Student: The target is PTS lactose/cellobiose transporter subunit IIA.

Target sequence: MVEGLEMICFRIISNVGGARSSYIEAIQKAKQGDFEGARECIRAGQEMFLAGHEAHFELIQKEAQGEQVGGSMILVHAEDQLMSAEGFKIIAEEMLASYERIAELEKRLENR

Starting nanobody: QVQLQESGGGLVQAGGSLRLSCTTSGRLSRIIVFSWFRQAPGEEREFVGAISSFFDFTYYADSVKGRFTISRDNAKNTFYLQMNSLKTEDTAVYYCAAGTGKGSLEAKDYDYWGQGTQVTVSS

Every structure and binding outcome here is a computed prediction, with nothing measured.

How does a mutant with the binder mutations R30I and I51F fare?

Tutor: R30, in CDR1, forms a salt bridge with target E25 and rests against A44, while I51, in CDR2, only grazes target F10. The pair is predicted to impair binding severely, so the starting design remains the incumbent. The mutant has no reliable placement on the target, leaving no contacts to interpret and neither mutation singled out.

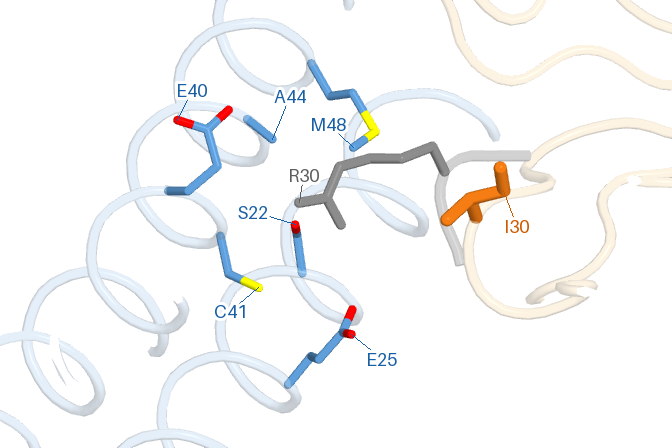
R30I near target E25, E40 and A44, with the old side chain gray, the new one orange and target residues blue. Only one of the repeated predictions is pictured each time, with dashes for its possible hydrogen bonds; the text follows the consensus of the predictions, so the two can differ.

Student: What about R30M alone?

Tutor: This replaces the same arginine beside target E25 and A44. The modelled interface holds about level. Methionine merely brushes target M48, which suggests the salt bridge is dispensable.

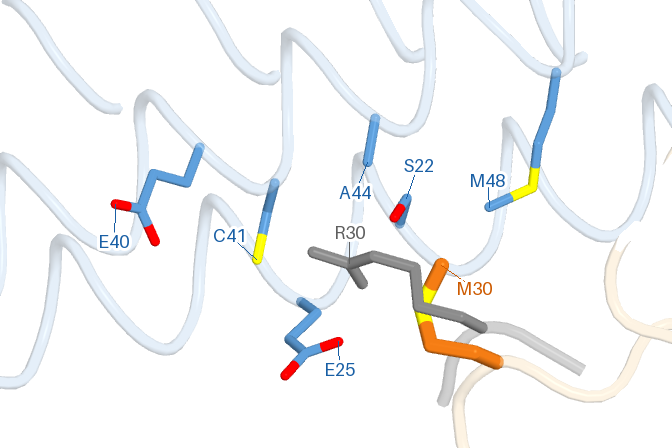
R30M with target E25, A44 and M48.

Student: What happens with S52A in CDR2?

Tutor: S52 lies against target F10 and S14. The mutation is predicted to improve binding, and this mutant becomes the incumbent. Alanine keeps both contacts, while binder R30 switches its salt bridge from target E25 to E40. A small nonpolar group may suit the space beside the aromatic ring better than a hydroxyl, which is costly to bury.

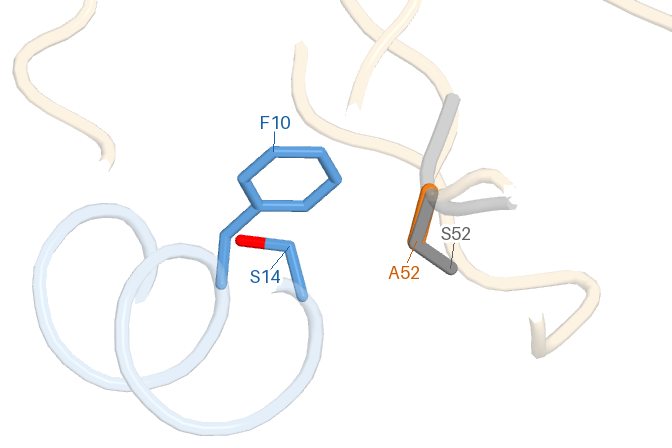
S52A beside target F10 and S14.

Student: And G103S in CDR3?

Tutor: G103 makes only glancing contact with target R11. The modelled interface deteriorates, so glycine stays. Serine sits more firmly against R11 and hydrogen-bonds to target S14, apparent gains that do not explain the result.

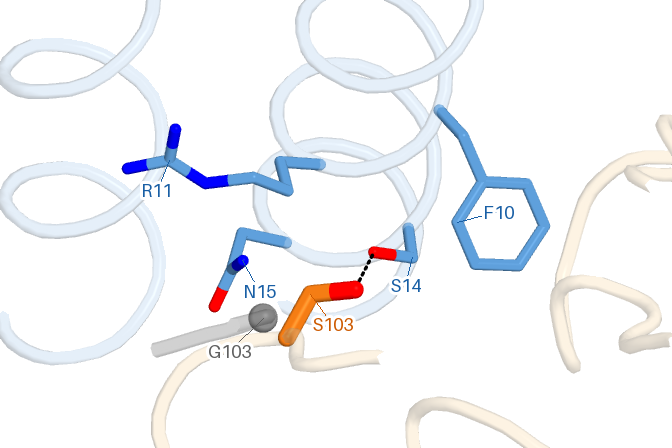
G103S with target F10, R11, S14 and N15.

Student: What does F55E do?

Tutor: In the incumbent, this CDR2 phenylalanine leans on target I13 and H77. The modelled interface improves, and F55E is carried forward. Glutamate gives up I13 but stays against H77 and forms a hydrogen bond with it. The histidine probably favors a partner that can accept a hydrogen bond over a purely hydrophobic ring.

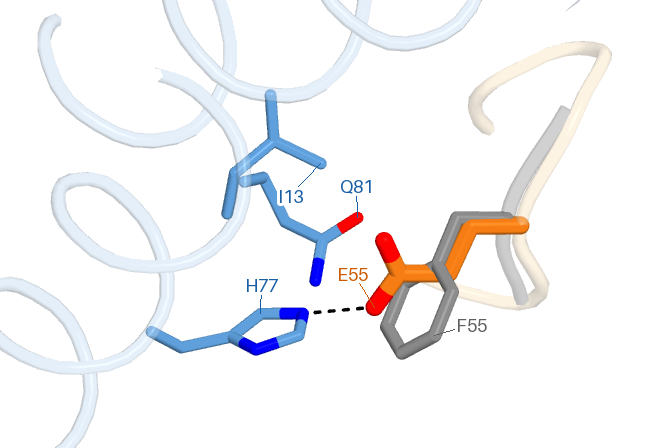
F55E near target I13, H77 and Q81.

Student: How about F57L, in the same loop?

Tutor: F57 covers a hydrophobic patch made of target F10, I13 and I74. Predicted binding is essentially unchanged, and the incumbent stands. Leucine reaches the same residues, so an aromatic ring seems unnecessary here.

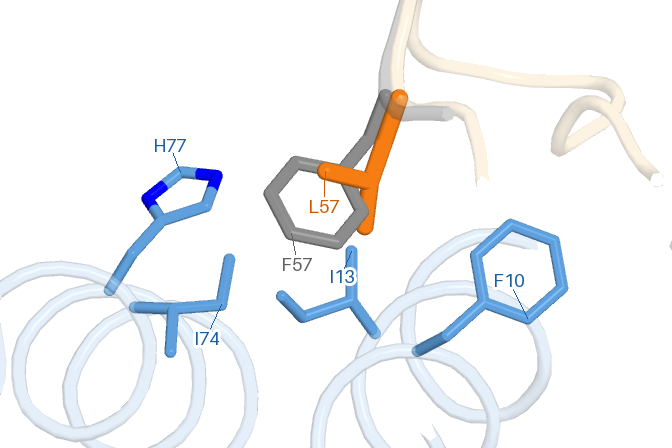
F57L against target F10, I13 and I74.

Student: What if G103S is made now, with E55 in the binder?

Tutor: Here G103 lightly touches target R11 and N15. The mutation is again predicted to impair binding and is left out. Serine meets target F10 and R11 and hydrogen-bonds to S14. Binder R30 regains its bridge to target E25, but binder L105 loses target F10. In this background, serine may disturb how CDR3 settles around that ring.

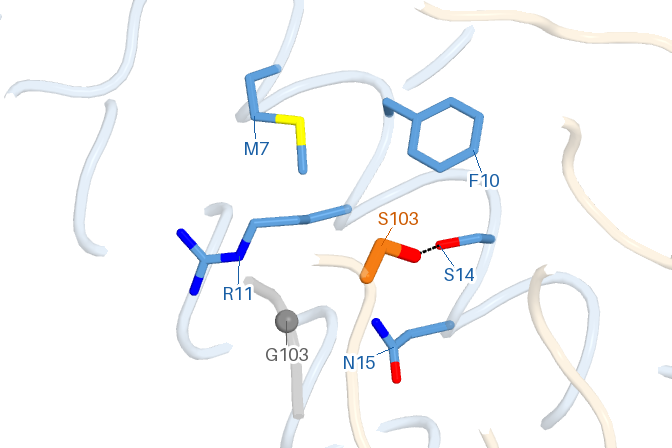
G103S among target M7, F10, R11 and S14.

Student: What comes of combining I32V with F57L?

Tutor: I32, in CDR1, contacts target S14 and N15, and F57 still covers target F10, I13 and I74. Together the mutations are predicted to improve binding, and both enter the incumbent. Each new residue keeps those contacts, and valine adds target M48. Since F57L alone made little difference on the same background, I32V probably supplies the gain, perhaps because a shorter side chain lets the loop seat more snugly.

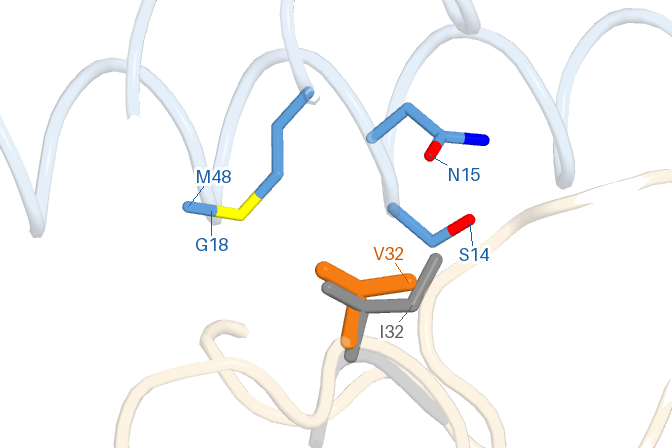
I32V with target S14, N15 and M48.

Student: And E55F together with G99Q?

Tutor: E55 touches and hydrogen-bonds to target H77, whereas G99, in CDR3, has no consistent target contact. The modelled interface deteriorates, and neither is kept. Phenylalanine returns to target I13 and H77 without the hydrogen bond, and glutamine finds no steady partner. Binder V32 also loses target S14, and binder G101 loses its backbone hydrogen bond to target N15. This fits the earlier preference for glutamate, though G99Q may contribute.

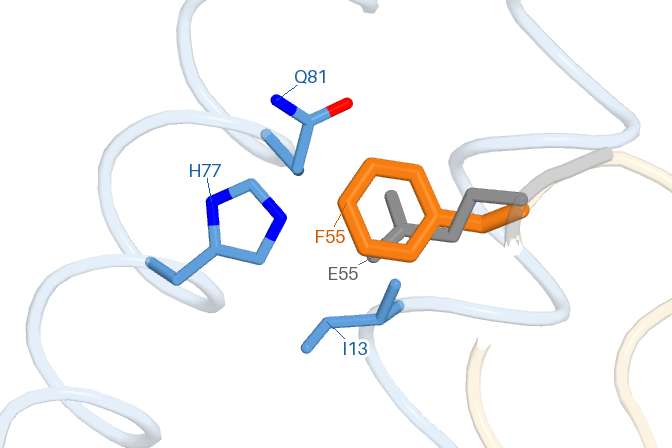
E55F beside target I13, H77 and Q81.

Student: How do Y59R and G101I fare?

Tutor: Y59, in CDR2, lies across target E6, M7 and F10, and G101, in CDR3, makes that backbone bond to target N15. This pair is predicted to impair binding, so the incumbent stays. Arginine keeps the tyrosine's neighbors, adds target I74 and forms a salt bridge with E6. Isoleucine trades the backbone bond for contact with target E47 and M48.

Meanwhile, salt bridges disappear between binder framework residue K65 and target E6, and between binder R30 and target E47. The newcomers may simply displace existing partners, but their effects cannot be separated.

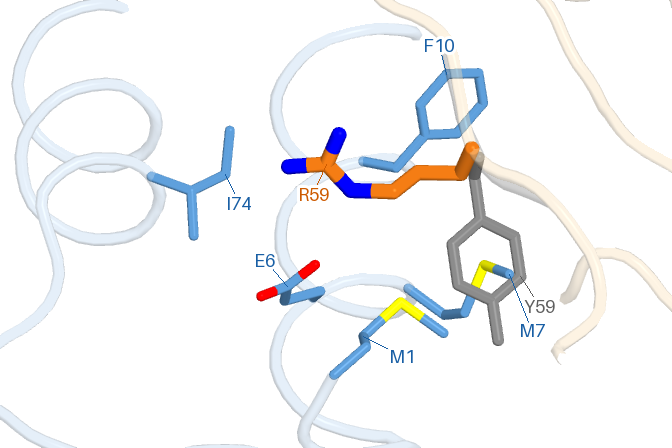
Y59R with target E6, M7, F10 and I74.

Student: What about S104R?

Tutor: S104, in CDR3, just skims target R11. The modelled interface neither improves nor deteriorates appreciably, and serine is retained. Arginine forms a salt bridge with target E58 but also brings its positive charge close to R11, so attraction and repulsion plausibly cancel.

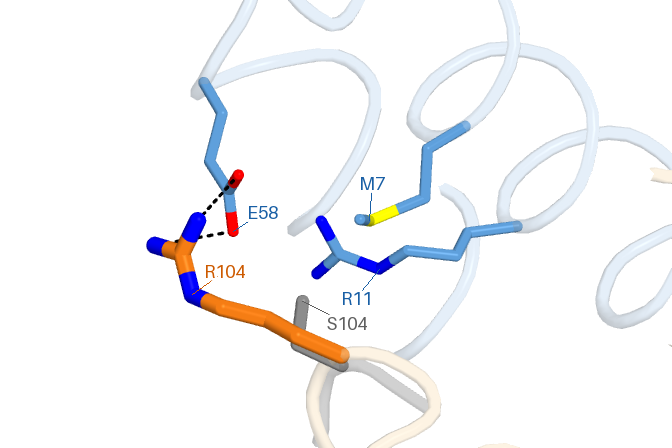
S104R near target M7, R11 and E58.

Student: Suppose the mutant carries V32Y and E55S?

Tutor: V32 nestles against target S14, N15 and M48, and E55 bonds to target H77. The modelled interface deteriorates sharply, and the mutant is dropped. Tyrosine retains only N15, while serine loses H77 and scarcely reaches target I13. The backbone bond from binder G101 to target N15 goes too. Tyrosine may be too bulky for its site and serine too short, and either could account for much of the loss.

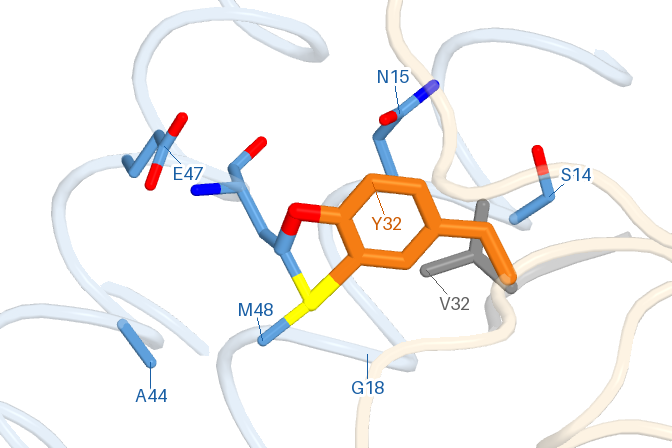
V32Y with target S14, N15, G18 and M48.

Student: What do A50V and T58Y do in CDR2?

Tutor: A50 sits against target F10, which binder T58 only brushes. The combination is predicted to impair binding and is not adopted. The new residues meet F10 much as before, but binder Y59 loses its contact with that ring. Binder V32 also loses target S14, and binder K65 its bridge to target E6. Added bulk at either position may nudge the neighbors out of place.

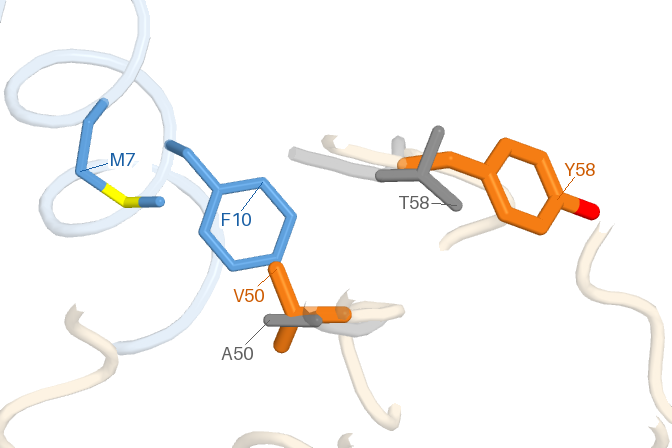
A50V and T58Y beside target M7 and F10.

Student: And G101A with G103S?

Tutor: Both glycines now make backbone hydrogen bonds, G101 to target N15 and G103 to target R11. Predicted binding stays about the same, as does the incumbent. Serine preserves the R11 bond. Alanine touches target M48 instead of N15, while the backbone of binder K102 takes over the N15 bond. Binder R30 gains target M48, but binder V32 loses target S14 and binder L105 loses target M7.

These exchanges may balance. The cost of G103S appears to depend on context, although either G101A or the newer incumbent could make the difference.

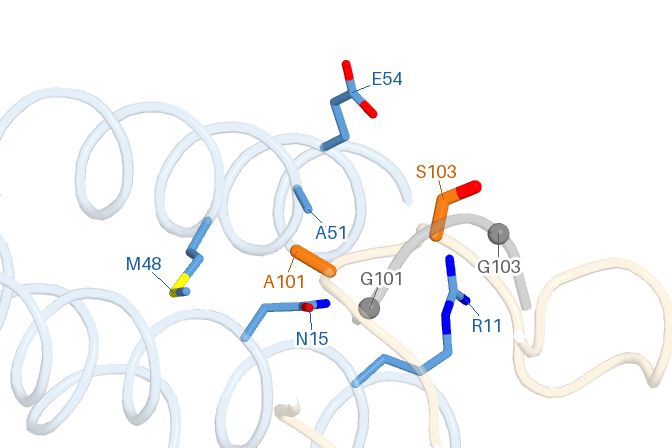
G101A and G103S with target R11, N15 and M48.

Student: How does V32L with A52M turn out?

Tutor: V32 adjoins target S14, N15 and M48, and A52 adjoins target F10 and S14. This mutant is predicted to impair binding greatly, so both incumbent residues stay. Leucine keeps M48 but moves from S14 and N15 to target G18, while methionine adds target I13. Binder F54 shifts from target G18 to S14, and binder R30 loses target A44 and E47. Larger side chains probably crowd the loops against the target helix, though neither mutation is isolated.

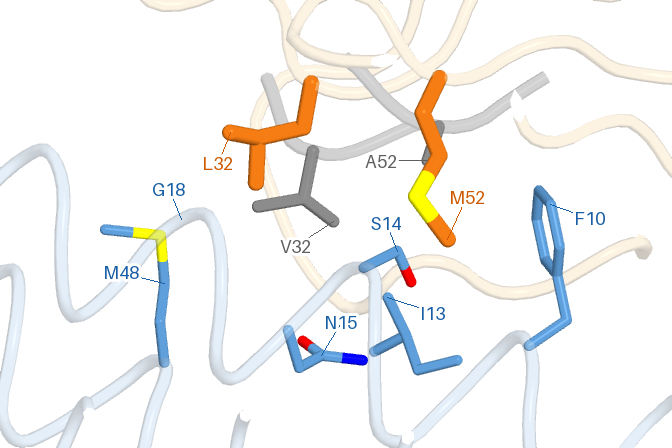
V32L and A52M among target F10, I13, S14, G18 and M48.

Student: What about I51W and L57M?

Tutor: I51 has slight contact with target F10, and L57 covers target F10, I13 and I74. The modelled interface deteriorates, and the incumbent holds. Contacts at both mutated positions are much the same, so they offer no explanation. Elsewhere, binder E55 leaves target H77 for G17 and a salt bridge with R20, and binder R30 loses its bridge to target E47. An indirect shift of CDR2 may be responsible.

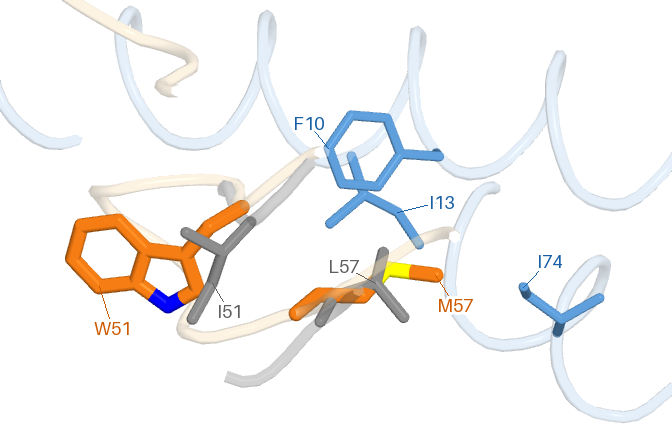
L57M and I51W with target F10, I13 and I74.

Student: And I51T by itself?

Tutor: The isoleucine, as before, hardly reaches target F10. There is little change in predicted binding, and I51 is kept. Threonine makes equally faint contact, suggesting that this side chain contributes little directly to the interface.

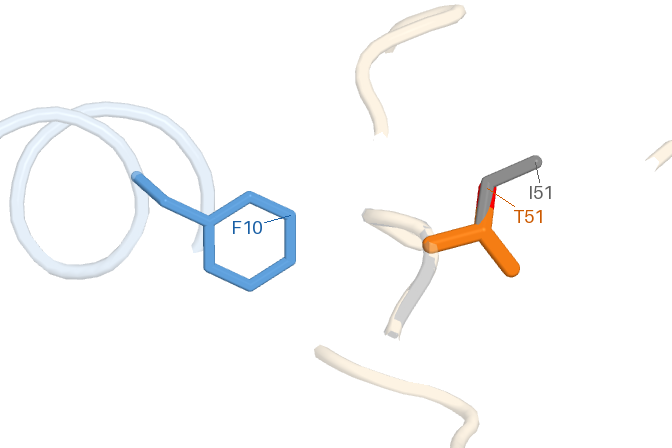
I51T near target F10.

Student: What does G101A do alone?

Tutor: G101 offers its backbone to target N15 for a hydrogen bond. The modelled interface comes out about even, leaving the incumbent in place. Alanine and binder R30 both gain target M48, perhaps offsetting the loss of the N15 bond, the bridge from R30 to target E47, and the contact between binder V32 and target S14.

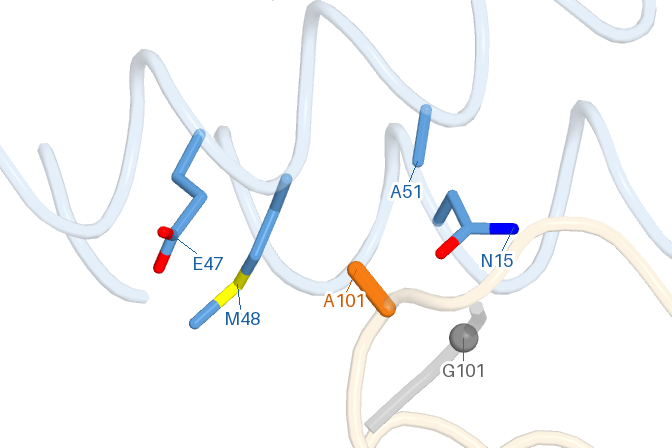
G101A with target N15, E47 and M48.

Student: How about L57T?

Tutor: L57 spans target F10, I13 and I74. Binding is predicted to remain similar, and leucine stays. Threonine touches only I13, and binder E55 no longer rests closely against target H77. The contacts do not explain why these losses cost so little, but full coverage of the patch appears optional.

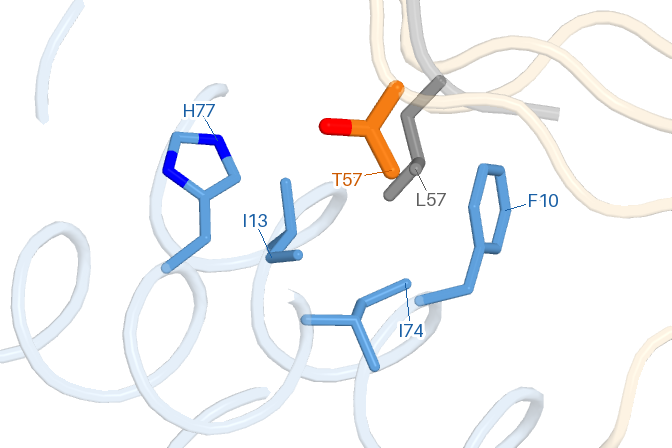
L57T beside target F10, I13, I74 and H77.

Student: Which design is best overall?

Tutor: The incumbent carrying I32V, S52A, F55E and F57L. Together they are predicted to improve binding greatly over the start, and the interface is modelled with confidence.

Final sequence: QVQLQESGGGLVQAGGSLRLSCTTSGRLSRIVVFSWFRQAPGEEREFVGAIASFEDLTYYADSVKGRFTISRDNAKNTFYLQMNSLKTEDTAVYYCAAGTGKGSLEAKDYDYWGQGTQVTVSS

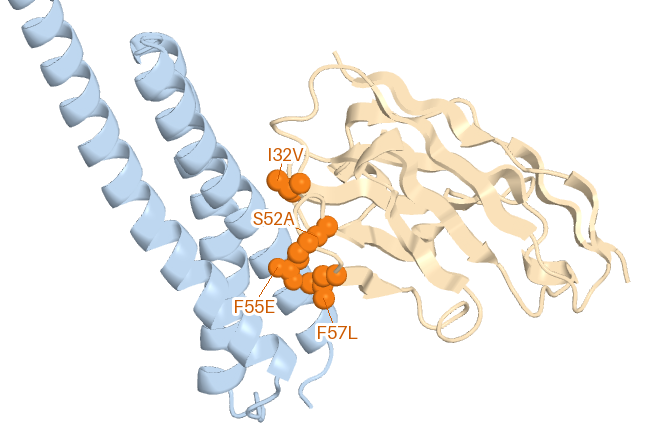
The whole final complex, with the target pale blue, the binder pale orange and the side chains changed by I32V, S52A, F55E and F57L as orange spheres.

Student: What does this target want from a binder?

Tutor: The predictions favor a close, largely nonpolar fit around target F10, supplied by binder V33, A50, A52, L57, Y59 and L105. Along the same helix, binder F54 covers target G17, G18 and S21. The best supported choices are alanine at binder position 52, compact valine at 32, and glutamate at 55 to hydrogen-bond with target H77.

The best model also has backbone bonds from binder G101 and G103 to target N15 and R11, and salt bridges from binder R30 and K65 to target E47 and E6. Glycine is the safer choice at 103. There is more freedom at 57, where phenylalanine, leucine and threonine are tolerated, and R30M, I51T, G101A and S104R each change little.

The predictions argue against extra bulk at binder positions 32 and 50 to 52, and against giving up E55, although the evidence on bulk comes entirely from paired mutations. They also discourage adding a contact for its own sake, since a new hydrogen bond or salt bridge may bring nothing if it displaces an existing partner or sits beside a like charge.